# Mutating a minibinder against a PadR domain protein

The target is the transcription regulator PadR N-terminal domain-containing protein from unclassified Candidatus Bathyarchaeota.

Target sequence: MPKPQGSCGATKMKILAIISNNGDDGQESYGYDIWRTMKESFHIYLDDKDIGNVYHHLNDLCALNYVSRDDSVPDGRCFYNVTDEGRAVKTKYSQYVEILKSGK

Starting binder sequence: NLEQQERLKIRLLQMQLEILMNENGHLSPDIYNKYRAIIRYKRQGGDLEEIIRRMSRLIKRIDDILDELDRQQ

Predicted starting complex, target first:
């Protein structure tokens, strides 16, 4: 097997952790709220212009099939879920889930 | 109180740095030295907001490096 396509940096793992943690709490993950959580819980993205970077990573995660985008909500927003393939890399993002839970 | 919230934030930032340093110990001596300088400043009673800024900046630098390496594949 050649190297896995789409190996992920830490930013993608933090996003997976956020989406996974929201799902554990029965909450839907909207892109703006993911960006807010990156700022509030991981204390990065010091500039509001960095929201575009979050959406770029979300698009990459969808292309990797680690995340799925759902647009069925009538208010025009999209929300995101971790797929079975995304959950296969849980060992890489689970430590970030622990940080999210520790900040509550 | 504000100080308690800042100390919690620092603890969470340090947990992130520990993950990044443990998984990416091969990055560079420069990053390791910056990490140690932040920890030393914190131990010497450094300003809490400055510690937060330094930790956040280093985390972002490491994240950006890892994201660039990811993109090169």
């Amino acid at each position: 097997m050649p190297k896995p396509q789409g190996s992920c940096g830490a930013t993608k793992m933090k996003i997976l952790a956020i989406i996974s943690n929201n799902g554990d709490d029965g909450q839907e993950s909207y892109g703006y709220d993911i960006w807010r959580t990156m700022k509030e819980s991981f204390h990065i993205y010091l500039d509001d212009k960095d929201i575009g970077n979050v959406y770029h990573h979300l698009n990459d995660l969808c292309a990797l099939n680690y995340v799925s985008r759902d647009d069925s909500v009538p208010d025009g927003r999209c929300f995101y879920n971790v797929t079975d393939e995304g959950r296969a890399v849980k060992t890489k993002y689970s430590q970030y889930v622990e940080i999210l839970k520790s900040g509550k | 109180n504000l100080e308690q919230q800042e100390r919690l934030k620092i603890r969470l930032l340090q947990m992130q740095l520990e993950i990044l340093m443990n998984e990416n110990g091969h990055l560079s001596p420069d990053i390791y030295n910056k990490y140690r300088a932040i920890i030393r400043y914190k131990r010497q009673g450094g300003d809490l907001e400055e510690i937060i800024r330094r930790m956040s900046r280093l985390i972002k630098r490491i994240d950006d490096i890892l994201d660039e390496l990811d993109r090169q594949q």

All structures and outcomes here are computed predictions rather than measurements, and real binding may differ.

## L13M and S56R

Are the binder mutations L13M and S56R favourable or unfavourable for binding?

Favourable, the prediction says, and both enter the baseline. In helix 1, methionine rests against target H43 just as leucine does. In helix 3, serine only grazes target H43 and I44, whereas the longer arginine packs against target L46. That reach may help, but neither mutation is tested alone.

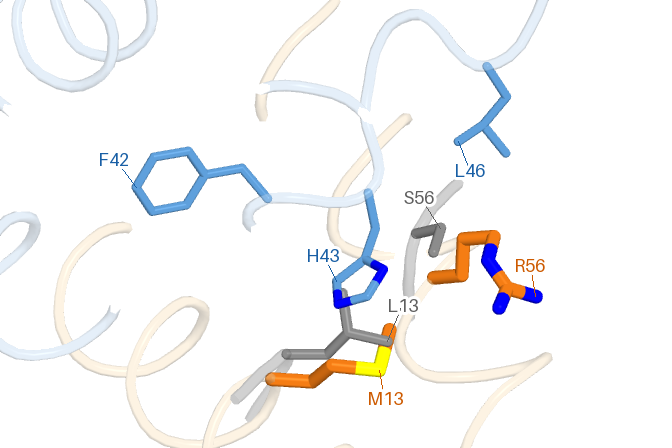
S56R and L13M near target F42, H43 and L46, with old side chains gray, new ones orange and target residues blue. Dashes in these pictures mark polar contacts in a single prediction; a bond that most other predictions lack is treated as absent in the text.

## K60R and D70E

Where does the variant with K60R and D70E land relative to the baseline?

Above it in predicted binding, so both helix 3 mutations are carried forward. Lysine 60 has no lasting contact, but arginine lies against target I44 and Y45, hydrogen-bonds to the I44 backbone and forms a salt bridge with D50. Glutamate 70 keeps aspartate's contact with target C8 and salt bridge to K12, adding packing against K12 and a hydrogen bond to the G9 backbone. Together these gains seem to outweigh its closeness to the target's negatively charged D60.

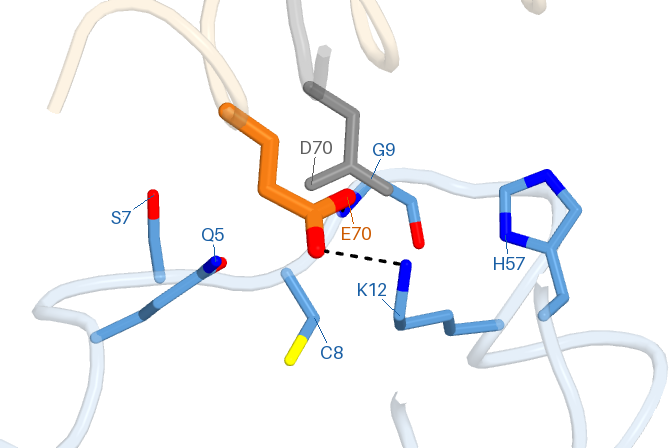
D70E beside target C8, G9 and K12.

## R56L and E70V

Would R56L with E70V make a stronger or a weaker candidate?

Weaker, as modelled, and the baseline stays. There, binder R56 hydrogen-bonds to the backbone of target H43 and packs against I44 and L46; leucine only leans on H43. Valine, short and uncharged, gives up position 70's bonds to target K12 and G9. The binder also shifts, rearranging helix 1's contacts, so the cause may extend beyond the lost polar bonds.

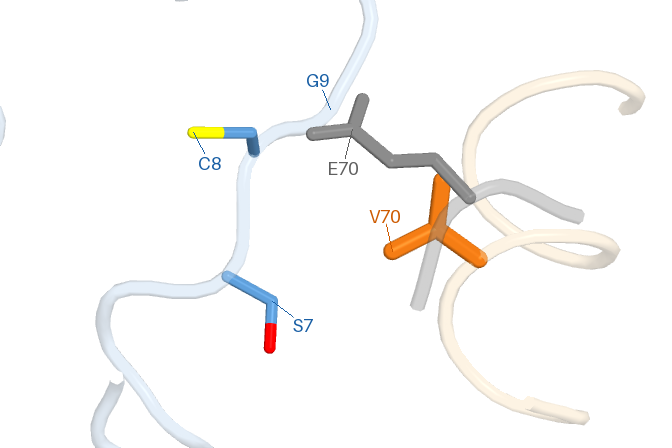
E70V near target S7, C8 and G9, with the old binder laid onto the new pose.

## L66F and D67N

If L66F and D67N went into helix 3, would the complex be more or less stable?

Less stable, by prediction, so neither is kept. Phenylalanine settles against target A10, which leucine only brushes, and asparagine retains aspartate's hydrogen bond to target T11. Elsewhere, binder E23, I59 and E70 lose their respective contacts with target Q95, I44 and C8. The added bulk or the missing charge may disturb the wider fit.

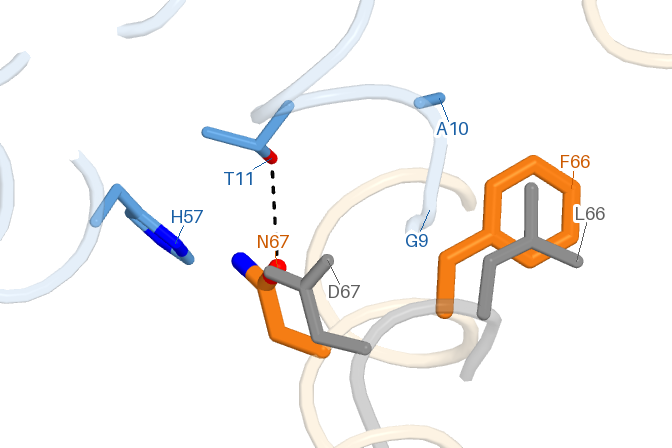
D67N and L66F beside target G9, A10, T11 and H57.

## E23Q and R56S

Is binding lower or higher after E23Q and R56S?

Neither; predicted binding is essentially the same, and the baseline is unchanged. In helix 1, glutamine preserves glutamate's hydrogen bond to target Q95, and also touches K92 and bonds to its backbone. Serine 56 surrenders arginine's hold on the target's H43 to L46 loop, and binder I59 leaves target I44. Gains may offset losses, or R56 may matter less than its contacts suggest.

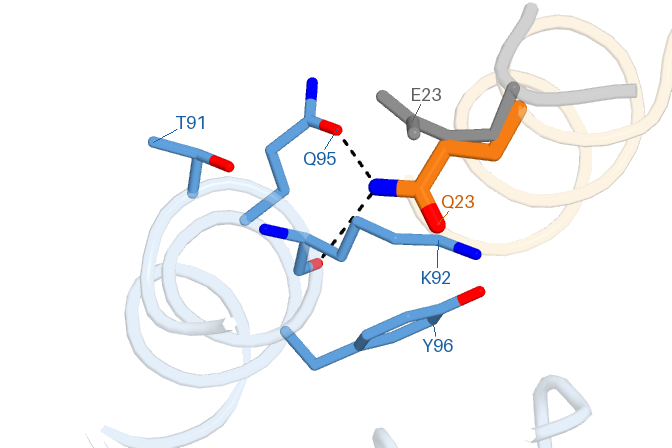
E23Q near target T91, K92, Q95 and Y96.

## E6Q and E23Q

Is pairing E6Q with E23Q favourable or unfavourable?

Neither; it looks neutral in the prediction and is not adopted. Position 6 in helix 1 has no persistent target contact with either side chain. Glutamine 23 again meets target K92 and bonds to its backbone, this time losing the bond to Q95. This looks like an even exchange of polar partners.

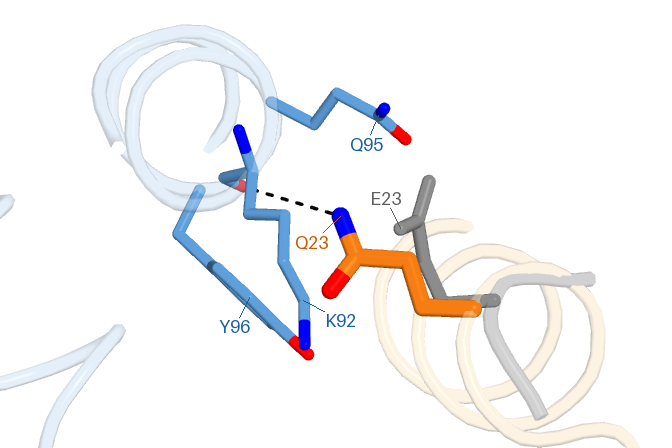
E23Q alongside target K92, Q95 and Y96.

## L20M and H26E

Where do L20M and H26E place the binder relative to the baseline?

Below it in computed binding, and both are dropped. Leucine 20 in helix 1 skims target A10 and Y96, while methionine reaches target K14. Position 26, in a binder loop, makes no regular contact before or after. Binder I59 loses target I44, but the contacts offer no clear explanation.

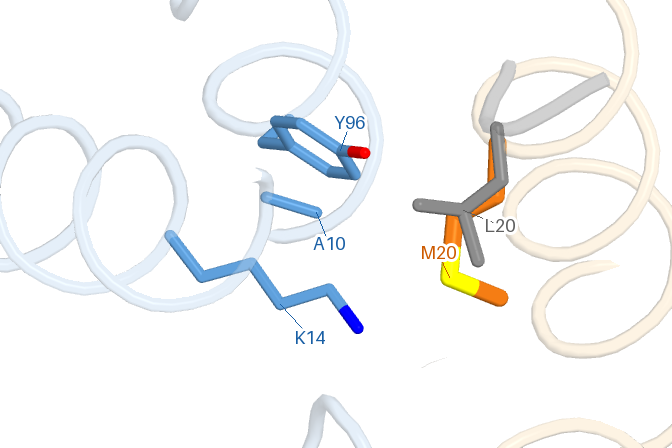
L20M near target A10, K14 and Y96.

## Q16E and G25P

Do Q16E and G25P give a stronger or a weaker candidate?

A weaker one is expected, so the baseline holds. Glutamine 16 in helix 1 nestles among target K14, F42 and I99, hydrogen-bonding to K14 and the F42 backbone. Glutamate keeps the packing and forms a salt bridge with K14, but lacks the amide's hydrogen donor and loses the backbone bond. Binder K9, E23 and I59 also lose contacts, although D67 gains a bond to target Y45. Loop position 25 stays clear of the target, yet proline's rigidity could share the blame.

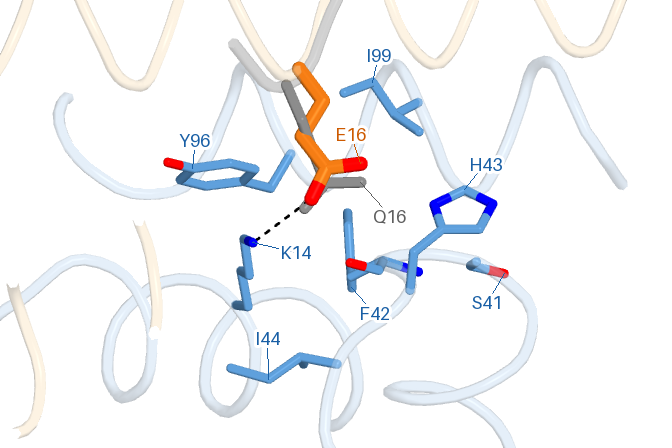
Q16E among target K14, F42 and I99.

## Q16F and D67N

Would the complex be more or less stable with Q16F and D67N?

Far less stable, as predicted, and the pair is discarded. The variant cannot be placed reliably on the target, so its contacts are unknown. A bulky phenyl ring cannot supply glutamine's hydrogen bonds to target K14 and F42, which is a plausible cause. D67N also removes a charge beside target T11.

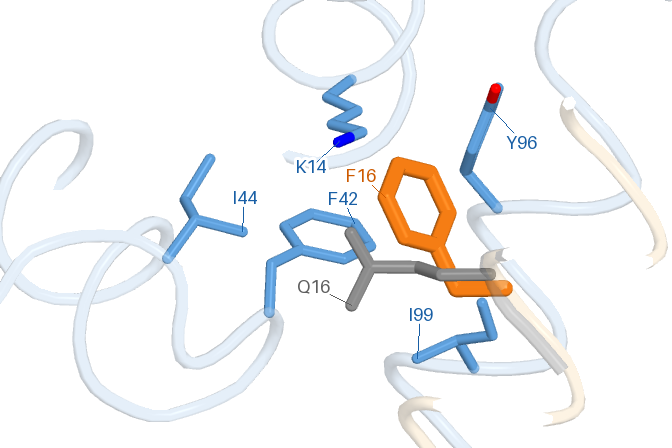
Q16F near target K14, F42 and I99, with the variant laid onto the earlier design's pose.

## R11M and R56K

Does binding go down or up after R11M and R56K?

Predicted binding goes far down, and neither is retained. Position 11 in helix 1 has no settled target partner either way. Lysine 56 keeps the positive charge but hardly reaches target H43, losing arginine's backbone bond and packing. Binder E23, I59 and E70 shed contacts too. Since the variant with serine 56 holds level, losing arginine does not readily explain so large a drop.

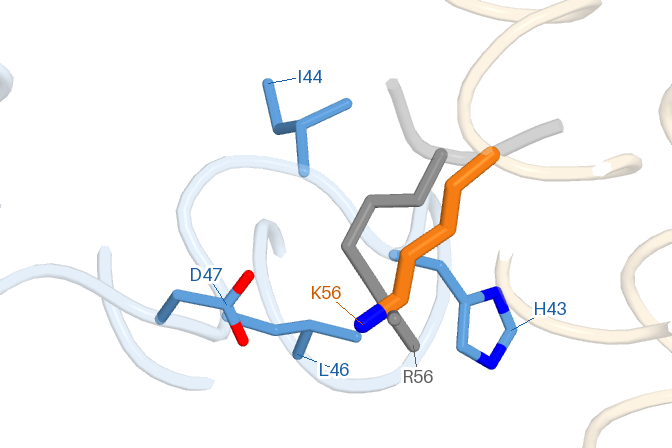
R56K beside target H43, I44, L46 and D47.

## L8E and R60L

Are L8E and R60L favourable or unfavourable together?

Unfavourable for modelled binding, leaving the baseline in place. Position 8 in helix 1 makes only glancing contact with target S102 in both forms. Leucine 60 still rests on target I44 but forfeits the backbone bond, the Y45 contact and the D50 salt bridge. Hydrophobic contact alone seems a poor substitute for arginine here, though L8E may contribute.

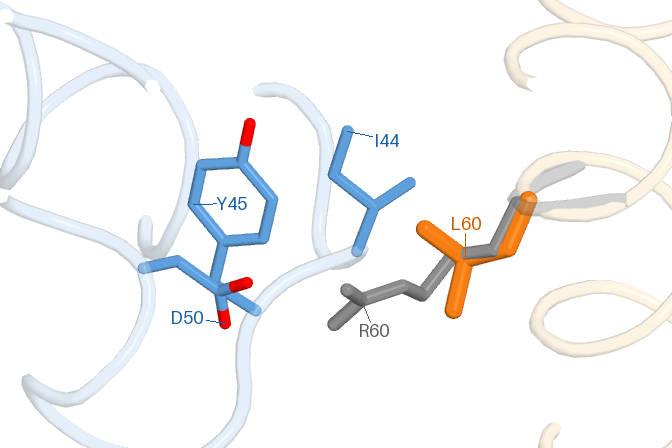
R60L near target I44, Y45 and D50.

## Q16R and R60L

Where does the variant with Q16R and R60L stand against the baseline?

Far below it in predicted binding, and it is set aside. No dependable bound arrangement emerges, so any explanation rests on the old contacts. Arginine 16 would bring a long, positive side chain next to the target's positive K14, while leucine 60 cannot pair with target D50. Both binder helices may therefore lose their footing at once.

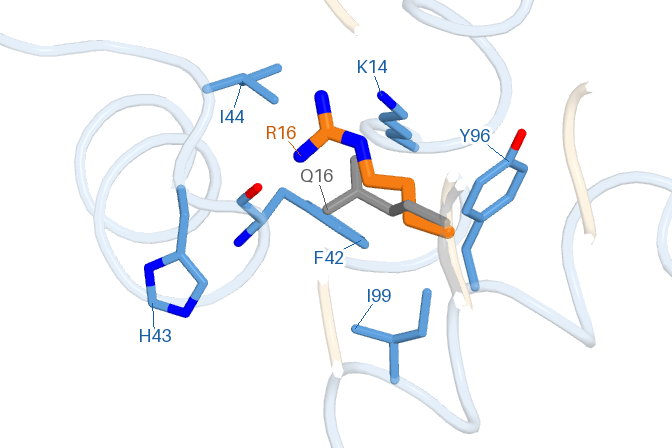
Q16R near target K14, F42 and I99, with the variant superimposed on the earlier design's pose.

## L20Y and E70K

Is the binder a stronger or a weaker candidate with L20Y and E70K?

Much weaker, the computation suggests, so neither is kept. Tyrosine 20 improves on leucine's faint contacts, packing against target A10 and hydrogen-bonding to K14, and binder L12 picks up target G103. Lysine 70, however, retains only the contact with target C8. Reversing the charge beside target K12 removes a salt bridge and probably adds repulsion, although tyrosine's bulk may also cost something.

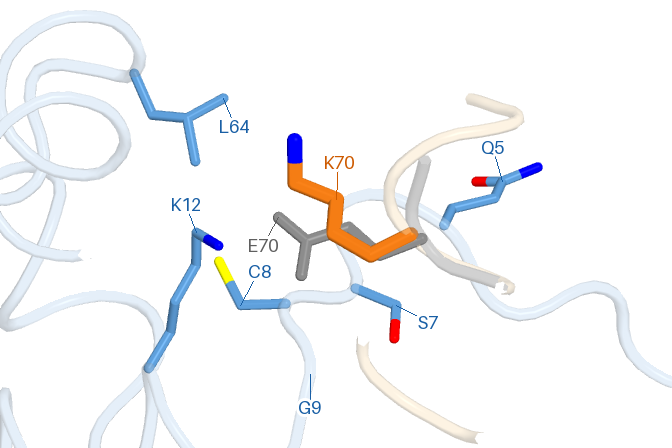
E70K beside target C8, G9 and K12.

## L12F and R56Q

Would L12F and R56Q leave the complex more or less stable?

The modelled complex is much less stable, and the baseline stands. In helix 1, leucine 12 lies against target I99 and S102; phenylalanine trades I99 for G103, giving up a hydrophobic partner. Glutamine 56 touches target H43 without arginine's backbone bond or its reach to I44 and L46. Either loss could matter, and binder E70 moving away from the like charge of target D60 does not appear to compensate.

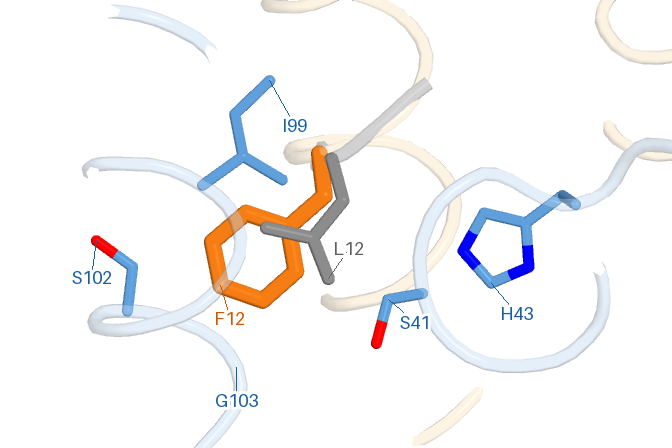
L12F near target I99, S102 and G103.

## K9Y and L20N

Is binding lower or higher with K9Y and L20N in helix 1?

Far lower, by prediction, so both are left out. Tyrosine 9 meets target H43 as lysine does, asparagine 20 grazes target A10 and Y96 as leucine does, and binder L12 gains target G103. These contacts do not explain the result. Asparagine's polarity and poor helix-forming tendency are possible causes.

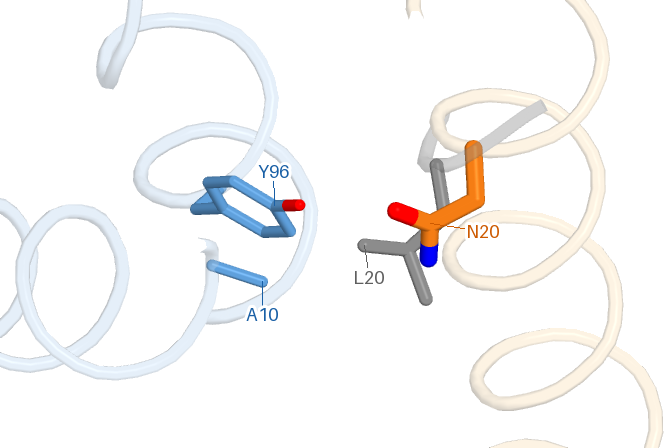
L20N beside target A10 and Y96.

## Q16N and E70S

Is the combination of Q16N and E70S favourable or unfavourable?

Unfavourable for computed binding, and the baseline remains. Asparagine 16 preserves the hydrogen bonds to target K14 and the F42 backbone, but the shorter side chain packs only against I99. Serine 70 touches target S7 and C8 and loses the bonds to K12 and G9. Lost reach and charge seem to outweigh the new contacts of binder L12 and M15 with target G103 and S102.

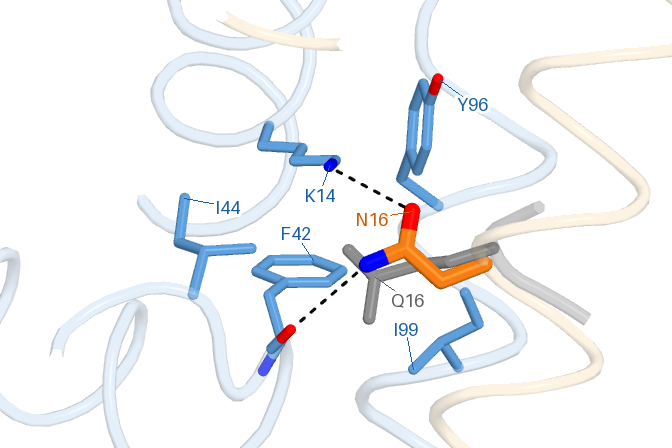
Q16N among target K14, F42 and I99.

## What does this target want from a binder?

The best design comes from the second step and carries L13M, S56R, K60R and D70E. It is predicted to bind far better than the starting binder, with a confidently modelled interface.

Final binder sequence: NLEQQERLKIRLMQMQLEILMNENGHLSPDIYNKYRAIIRYKRQGGDLEEIIRRMRRLIRRIDDILDELERQQ

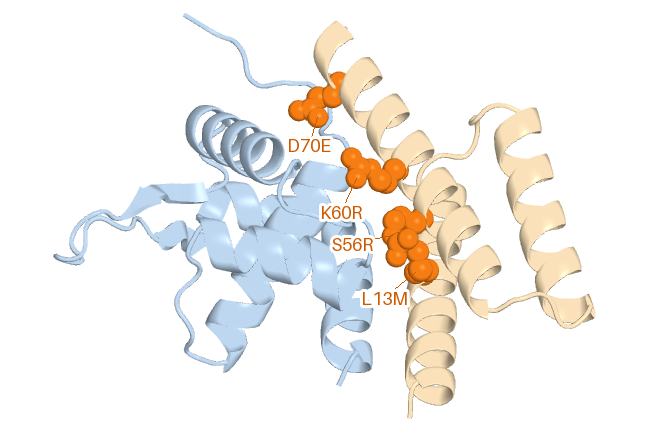
The whole final complex, with the target pale blue, the binder pale orange and side chains that differ from the start as orange spheres.

On binder helix 1, the predictions favour glutamine at 16, whose amide bonds to target K14 and the F42 backbone while its length allows packing. Around it, aliphatic and methionine side chains supply hydrophobic contact: binder L12, M15 and I19 cover target I99, and binder M13 joins K9 against target H43. Position 23 appears to accept glutamate or glutamine.

On helix 3, they favour complementary charges: binder R60, D63 and E70 pair with target D50, K14 and K12, respectively, while binder D67 hydrogen-bonds to target T11. Arginines at 56 and 60 reach the backbone of the target's H43 to L46 loop, with binder I59 packed nearby, although serine at 56 is tolerated alongside E23Q.

The predictions disfavour variants that replace Q16, put leucine at 60, or remove the negative charge at 67 or 70. Variants with phenylalanine at 12, with leucine, lysine or glutamine at 56, or without leucine at 20 also fare worse. Because every step pairs two mutations, these preferences for single positions remain inferences.